Mutating a minibinder against an archaeal YbjN domain-containing protein

Target: MGNQGKFSEGEVLDQLEEYLKRIEVRYGRTVLGEYEVIGAPWVIEKKDFLVLMRMKDEWIWSSAAVLLKEEVPRENAREFLFDCLKANHLLPEICFDADQDGNLGTSQEIHVSAIMDEGGFSEFKYEFFAIPACIKYFLKNIAPKYNVMVNGFTDMVNKFIEKVQG

Starting binder: MDIEEIKKLIEEILEEAAKIFEEIDKDDPLAQELLEMYNFMRDLFEDVDDITGSEKQALYFLEFIYFLLKILLKKLKELNKKQK

Backbone model:
Amino acid sequence: MGNQGKFSEGEVLDQLEEYLKRIEVRYGRTVLGEYEVIGAPWVIEKKDFLVLMRMKDEWIWSSAAVLLKEEVPRENAREFLFDCLKANHLLPEICFDADQDGNLGTSQEIHVSAIMDEGGFSEFKYEFFAIPACIKYFLKNIAPKYNVMVNGFTDMVNKFIEKVQG
Amino acid sequence: MDIEEIKKLIEEILEEAAKIFEEIDKDDPLAQELLEMYNFMRDLFEDVDDITGSEKQALYFLEFIYFLLKILLKKLKELNKKQK
């Protein structure tokens, strides 16, 4: 695909759907607030998580909430957060971050040109699968070390599914 | 590549990495970090059917695991050379 100009949001999200269908991931596409999003529910260690993908400027943001700020250990918060940052260094494609409210999450960013170009499926699947891998790493290696009870996001998933179906 | 072929490649990388861990100085902080990565990748591989919802999804997830393991093995080999 040559450099013919910008891709529309609709074209980009259509491409993401094609990739998700190809890897047999269940997903829905809807509008949340002012943003059109694709959401993929995921169950890891018997807990519910929601992977959300949206276009912002020239970037595809894929993310999932992992732990609410209220669930972050109070006594050992510095050490806990540092271990998340060390995981970012340790493993390729793993990225823990915090949202504006201080909730712990994981995210990936891919430029629209990489997604829409030849080879975009390969780039997409590695970035996409990094999110459940990151959650798995957190649940198995970080949360137990700090005795964090991870509740997951069942209500968020159910509300998303209801919105897509409705 | 089918799912049995990719699993065999993963098992071979895991075995090769285990042999290198027997040779290196495990007190090296980088060796400890790579061991943690190795144990995680082994767990991820063992749990692939719990994380994925279909055989085709598992195949692509295993390709992701294999990609990461190749990076791990490269880093492990580089550390081994530096310590000699």

Every complex here is modelled, and every binding outcome is a prediction rather than a measurement.

The binder's Asp47 forms a salt bridge with target Lys136, and its Phe67 rests against target Tyr126. Would it bind better or worse after D47E/F67H?

Result: Better, by prediction. Glu47 pairs with target Lys140 as well as Lys136, while His67 stays against Tyr126. Glutamate's longer reach may help, though neither mutation is tested alone. This design becomes the current lead.

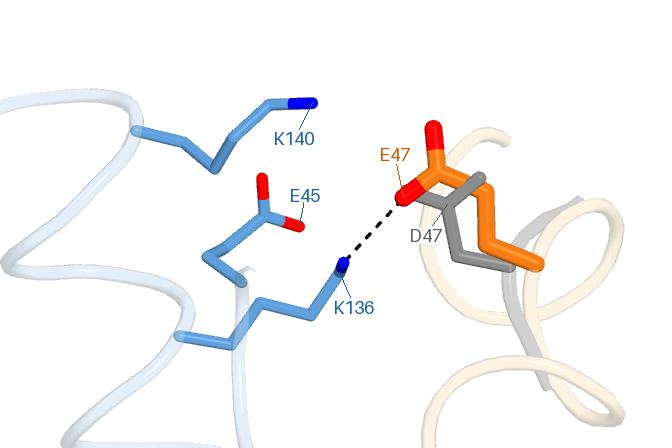
D47E beside target Glu45, Lys136 and Lys140, with the old side chain gray, the new one orange and target residues blue. Throughout, dashed lines are the polar contacts of just the one model drawn; the description keeps to bonds found in a majority of the models.

Binder Ser54 hydrogen-bonds to target Glu24, which binder Lys56 also touches. How does S54T/K56Q compare with the current lead in affinity?

Result: It is predicted to match closely, and is not kept. Thr54 retains the hydrogen bond and, like Gln56, lies against target Glu24, suggesting that the lysine's charge is dispensable.

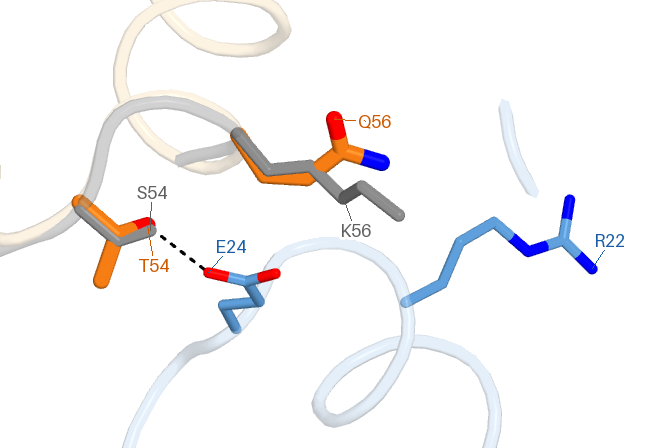
S54T and K56Q near target Arg22 and Glu24.

Binder Glu33 grazes target His89 and Leu90, Glu47 pairs with the lysines, Tyr60 lies against target Ile23, Phe121, Lys125 and Phe129, and Leu68 meets target Pro92. Is E33R/E47A/Y60F/L68K a gain, a loss or neutral?

Result: A large predicted loss. Phe60 keeps its neighbours, Arg33 hydrogen-bonds to target His89 and Lys68 pairs with target Glu93. These additions apparently cannot offset losing Glu47's salt bridges, Leu68's nonpolar contact or Tyr60's hydroxyl.

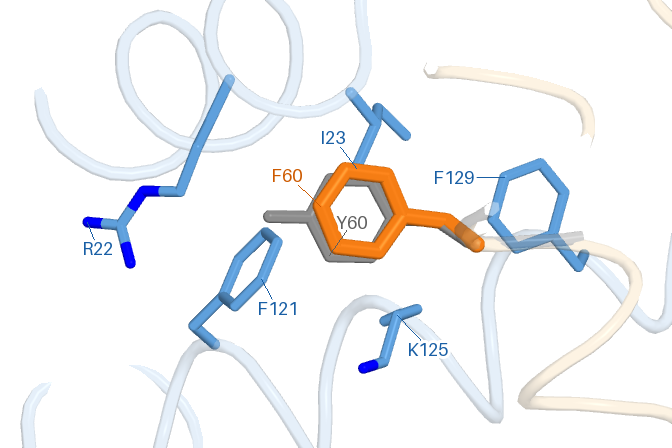
Y60F among target Ile23, Phe121, Lys125 and Phe129.

Binder Ile51 nestles against target Ile44, Pro132 and Lys136, with a backbone hydrogen bond to Trp42, and binder Ile71 touches target Pro92. With Glu47 and Tyr60 also changed, does E47A/I51V/Y60H/I71A improve affinity?

Result: No, predicted affinity drops sharply. His60 adds a hydrogen bond to target Lys125, but Ala47 forms no salt bridges, Val51 keeps only the backbone bond and Ala71 loses contact. The shortened side chains probably leave too little touching the target.

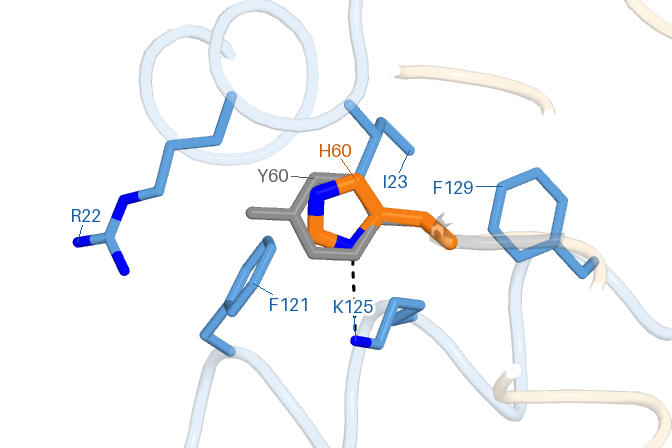
Y60H among target Ile23, Phe121, Lys125 and Phe129.

Binder Met37 covers target Leu90, Leu91 and Pro92, beside the contacts of binder Ile71 and, faintly, Lys75. Binder Gln57 touches target Trp42 and Phe129 and hydrogen-bonds to Glu24's backbone. Would M37F/Q57S/I71A/K75Q leave binding unaffected?

Result: No, modelled binding falls steeply. Phe37 and Ala71 both lose target Pro92, Gln75 makes no steady contact and Ser57 leaves the aromatic rings. Ile51 also loses its backbone bond. Weaker nonpolar packing is a plausible cause.

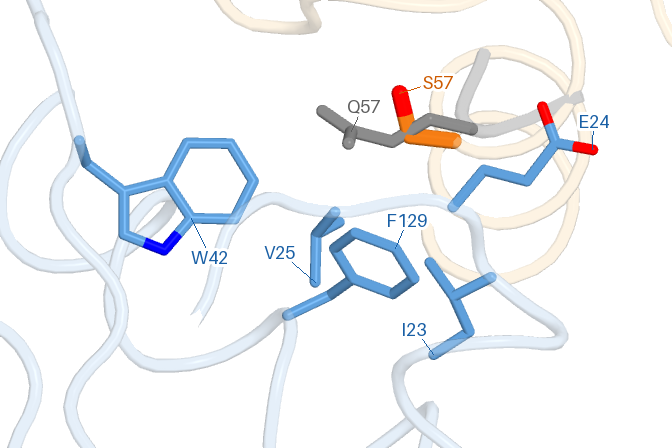
Q57S near target Ile23, Glu24, Trp42 and Phe129.

Binder Phe61 and Phe64 both meet target Phe129, and Phe64 also touches target Tyr126, Ala130 and Ala133. With Ile51 and Lys56 replaced too, is binding lower or higher after I51R/K56A/F61D/F64H?

Result: Much lower, by prediction. No reliable bound arrangement emerges, so new contacts are unknown. Placing charges at the nonpolar positions 51 and 61 may be costly.

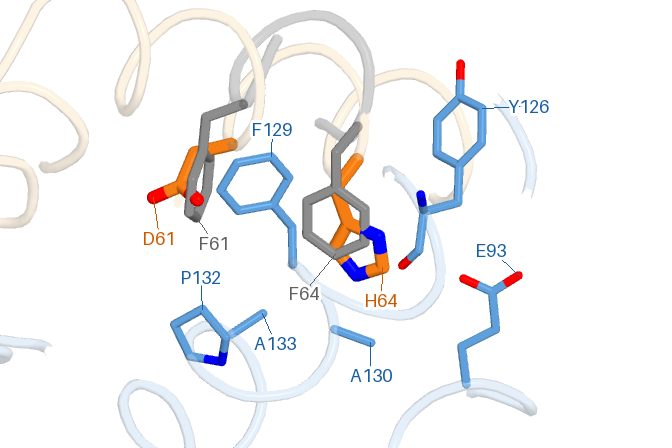
F61D and F64H near target Tyr126, Phe129, Pro132 and Ala133.

Binder Ile51 and Gln57 hydrogen-bond to target Trp42 and Glu24, respectively. Would I51M/Q57A bind better or worse?

Result: Neither; predicted binding is similar, and the current lead stays. Met51 loses the backbone bond but still touches target Ile44, Pro132 and Lys136, while Ala57's backbone bonds to that of target Ile23. Nonpolar packing at 51 may matter more than its hydrogen bond, and Gln57 appears replaceable.

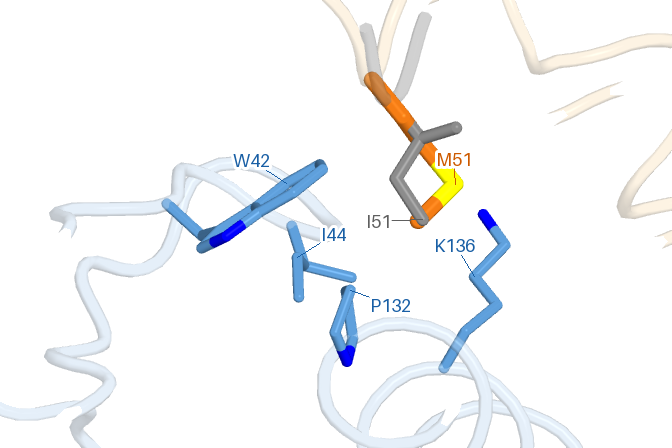
I51M against target Trp42, Ile44, Pro132 and Lys136.

Binder Leu44 leans on target Lys136, and binder Tyr60 sits among target Ile23, Phe121, Lys125 and Phe129. How does L44Q/Y60E compare with the current lead?

Result: It is predicted to fall far short. Glu60 gains a salt bridge to target Lys125, but Gln44 only brushes Lys136, which binder Phe40 also leaves. One ion pair probably cannot repay putting a carboxylate among nonpolar groups and uncovering the lysine's hydrocarbon stem.

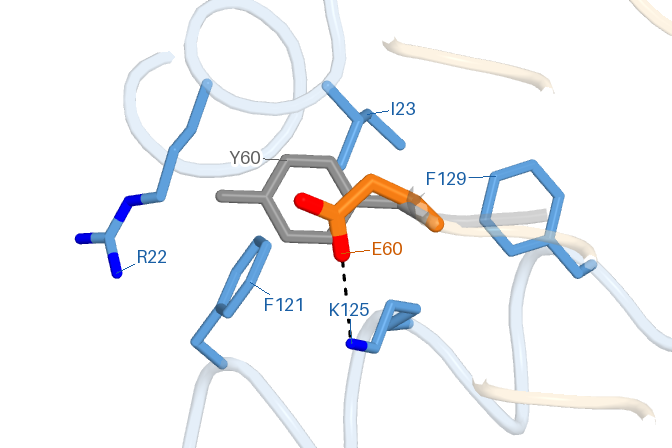
Y60E among target Ile23, Phe121, Lys125 and Phe129.

Binder Tyr60 and Phe64 flank target Phe129, while binder Leu68 and Ile71 share target Pro92. Is Y60V/F64H/L68Y/I71F a gain, a loss or neutral?

Result: A heavy predicted loss, with no dependable placement of the binder. Shrinking position 60 while crowding rings around target Pro92 may spoil the fit, but the cause is unresolved.

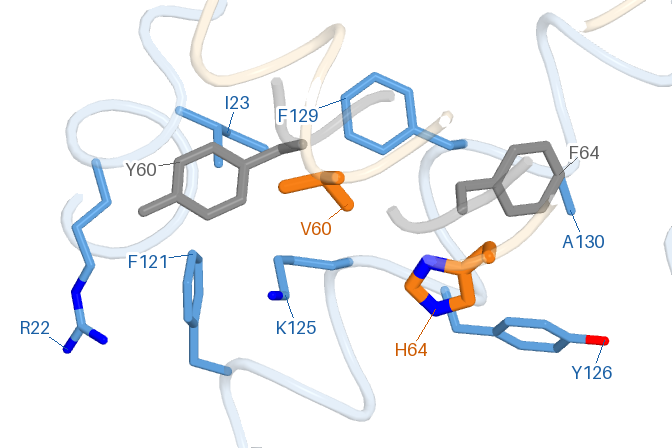
Y60V and F64H near target Ile23, Phe121, Tyr126 and Phe129.

Binder Glu36 and Ser54 hydrogen-bond to target Tyr137 and Glu24, binder Glu63 pairs with target Lys125, and Ile51 fills its nonpolar site. Does E36Q/I51S/S54K/E63R improve affinity?

Result: No, computed affinity drops greatly, and the complex is too uncertain to read. Arg63 could repel target Lys125, and Ser51 offers little nonpolar surface.

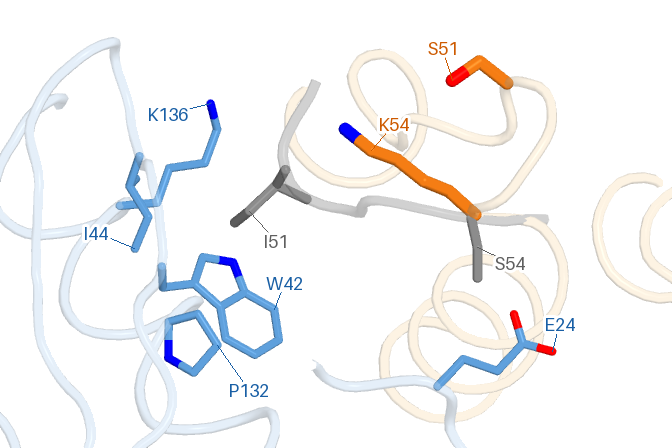
I51S and S54K laid onto the earlier design's pose, near target Glu24, Trp42, Ile44 and Pro132.

Binder Glu33 skims target Leu90, Glu47 pairs with target Lys136 and Lys140, Lys56 touches target Glu24, and Phe64 meets target Tyr126 and Phe129. Would E33R/E47Y/K56E/F64L leave binding unaffected?

Result: No, predicted binding drops severely, without a trustworthy pose. Tyr47 cannot form salt bridges and Glu56 could repel target Glu24, though no single mutation can be blamed.

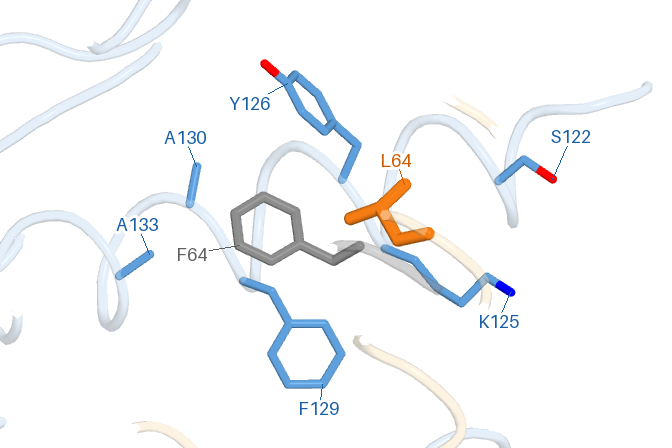
F64L near target Tyr126, Phe129, Ala130 and Ala133.

Binder Phe61 rests on target Phe129, while Glu33, Glu47 and Ile51 have the contacts already described. Is binding lower or higher after E33Q/E47D/I51V/F61Y?

Result: Far lower in the model. Gln33 touches target Leu90 and Tyr61 keeps Phe129, but Asp47 misses Lys140. Val51 touches only target Trp42, losing both the backbone bond and the packing that methionine preserved, which may explain much of the decline.

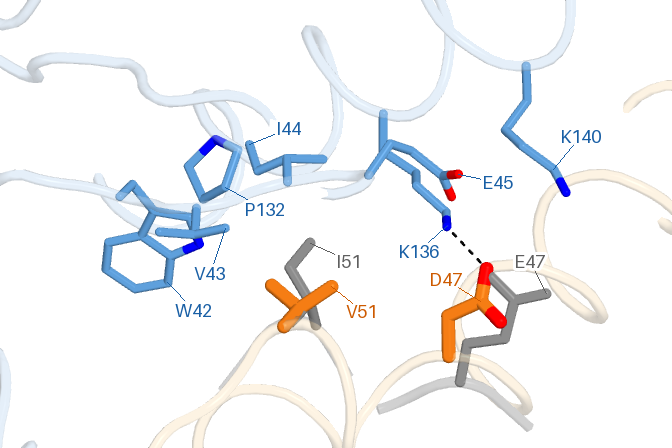
E47D and I51V near target Trp42, Ile44, Pro132, Lys136 and Lys140.

Binder Lys56 touches target Glu24, and binder Phe64 spans target Tyr126, Phe129, Ala130 and Ala133. Would K56T/F64N bind better or worse?

Result: Much worse, according to the prediction. Thr56 adds a hydrogen bond to target Glu24, but Asn64 keeps only Tyr126, and binder Ile51 slips off target Ile44 and Pro132. A polar amide may suit the largely nonpolar patch facing 64 poorly.

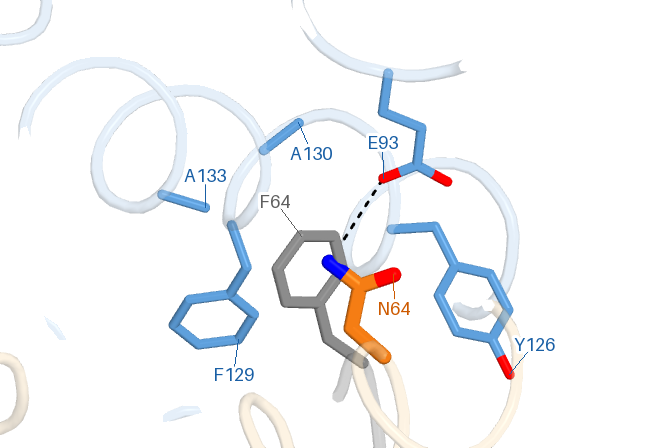
F64N near target Tyr126, Phe129, Ala130 and Ala133.

Binder Phe64 and His67 share target Tyr126, while binder Glu33 and Lys75 graze target Leu90. How does E33D/F64M/H67L/K75R compare with the current lead?

Result: Its predicted affinity falls well short. Asp33 pairs with target Lys86, Leu67 keeps Tyr126 and Arg75 makes only glancing contacts. Met64 holds target Phe129 and Ala130 but loses Tyr126 and Ala133, so nonpolar character alone may be insufficient here.

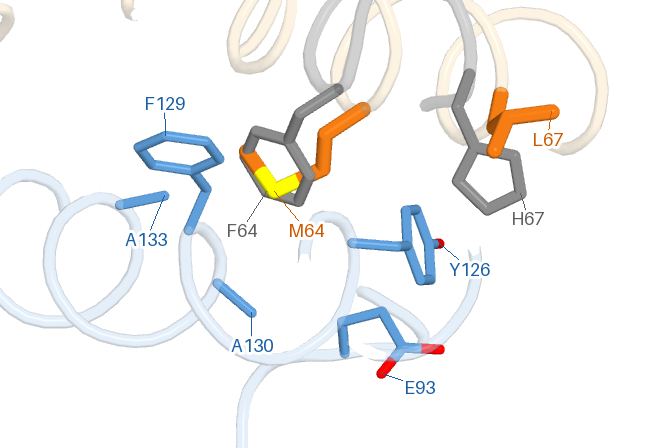
F64M and H67L near target Glu93, Tyr126, Phe129 and Ala130.

Binder Phe40 lies against target Lys136 and Tyr137, binder Tyr60 and Phe61 meet target Phe129, and His67 meets target Tyr126. Is F40E/Y60G/F61D/H67V a gain, a loss or neutral?

Result: A large predicted loss, with no credible docking. Trading aromatic rings for acids and glycine probably strips away nonpolar packing, and glycine can also weaken a helix.

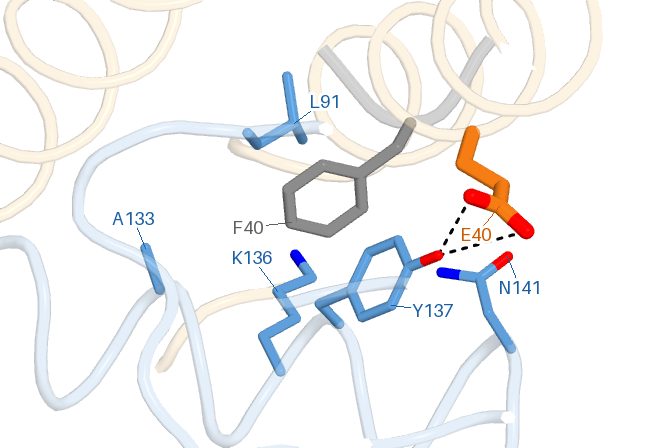
F40E near target Leu91, Ala133, Lys136 and Tyr137.

Binder Glu33 skims target His89 and Leu90, Ser54 bonds to target Glu24, Phe64 covers the patch around target Phe129, and Tyr66 has no steady contact. Does E33D/S54T/F64T/Y66H improve affinity?

Result: Yes, predicted affinity improves, and this becomes the current lead. Asp33 pairs with target Lys86, Thr54 bonds to and rests on Glu24, and His66 stays clear of the target. Thr64 touches both target Tyr126 and Phe129, unlike asparagine or methionine, and binder Phe61 reaches target Pro132 and Ala133. This repacking may help, but the contacts do not settle the credit: E33D and S54T each appeared earlier in designs that did not improve.

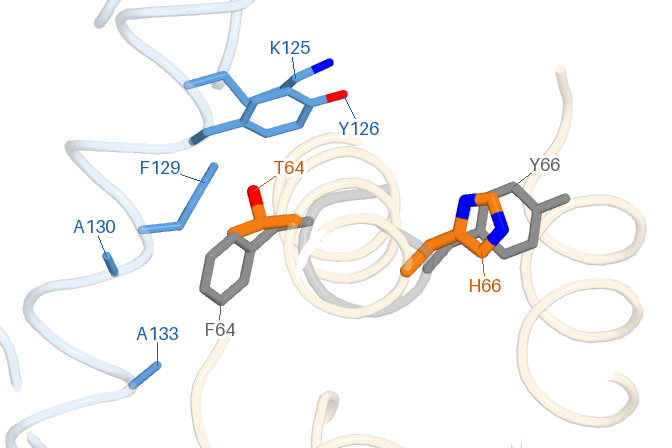
F64T and Y66H near target Lys125, Tyr126, Phe129 and Ala133.

That design is the best overall, carrying E33D/D47E/S54T/F64T/Y66H/F67H relative to the start: MDIEEIKKLIEEILEEAAKIFEEIDKDDPLAQDLLEMYNFMRDLFEEVDDITGTEKQALYFLETIHHLLKILLKKLKELNKKQK

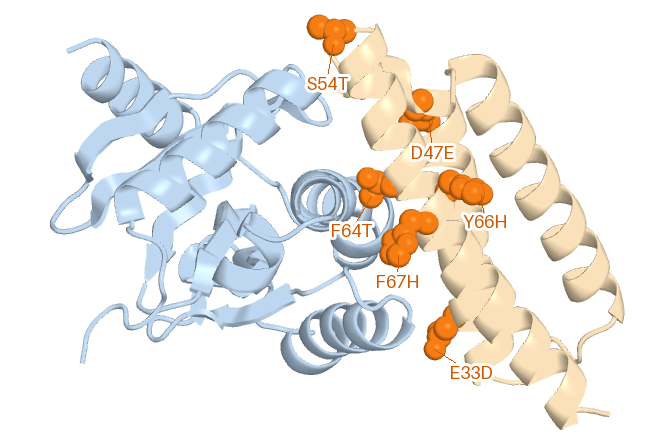
The final complex, with the target pale blue, the binder pale orange and mutated side chains as orange spheres.

The predictions favor broad nonpolar coverage edged by complementary charges, although combined mutations leave individual preferences tentative. On the binder's third helix, they favor Tyr60 and Phe61 around target Phe129, Leu68 and Ile71 near target Pro92, and a residue at 64 that touches both target Tyr126 and Phe129, for which threonine suffices. On the second helix, they favor Met37, Phe40 and Leu44 along target Leu90, Tyr137 and Lys136, with isoleucine or methionine at 51 reaching target Ile44 and Pro132.

At the edges, they favor acids at binder positions 33, 47 and 63, facing target Lys86, Lys136 and Lys125, and serine or threonine at 54 for target Glu24. They argue against shrinking 51 or 71, replacing Tyr60, putting charges on nonpolar patches, or giving up packing for a new salt bridge.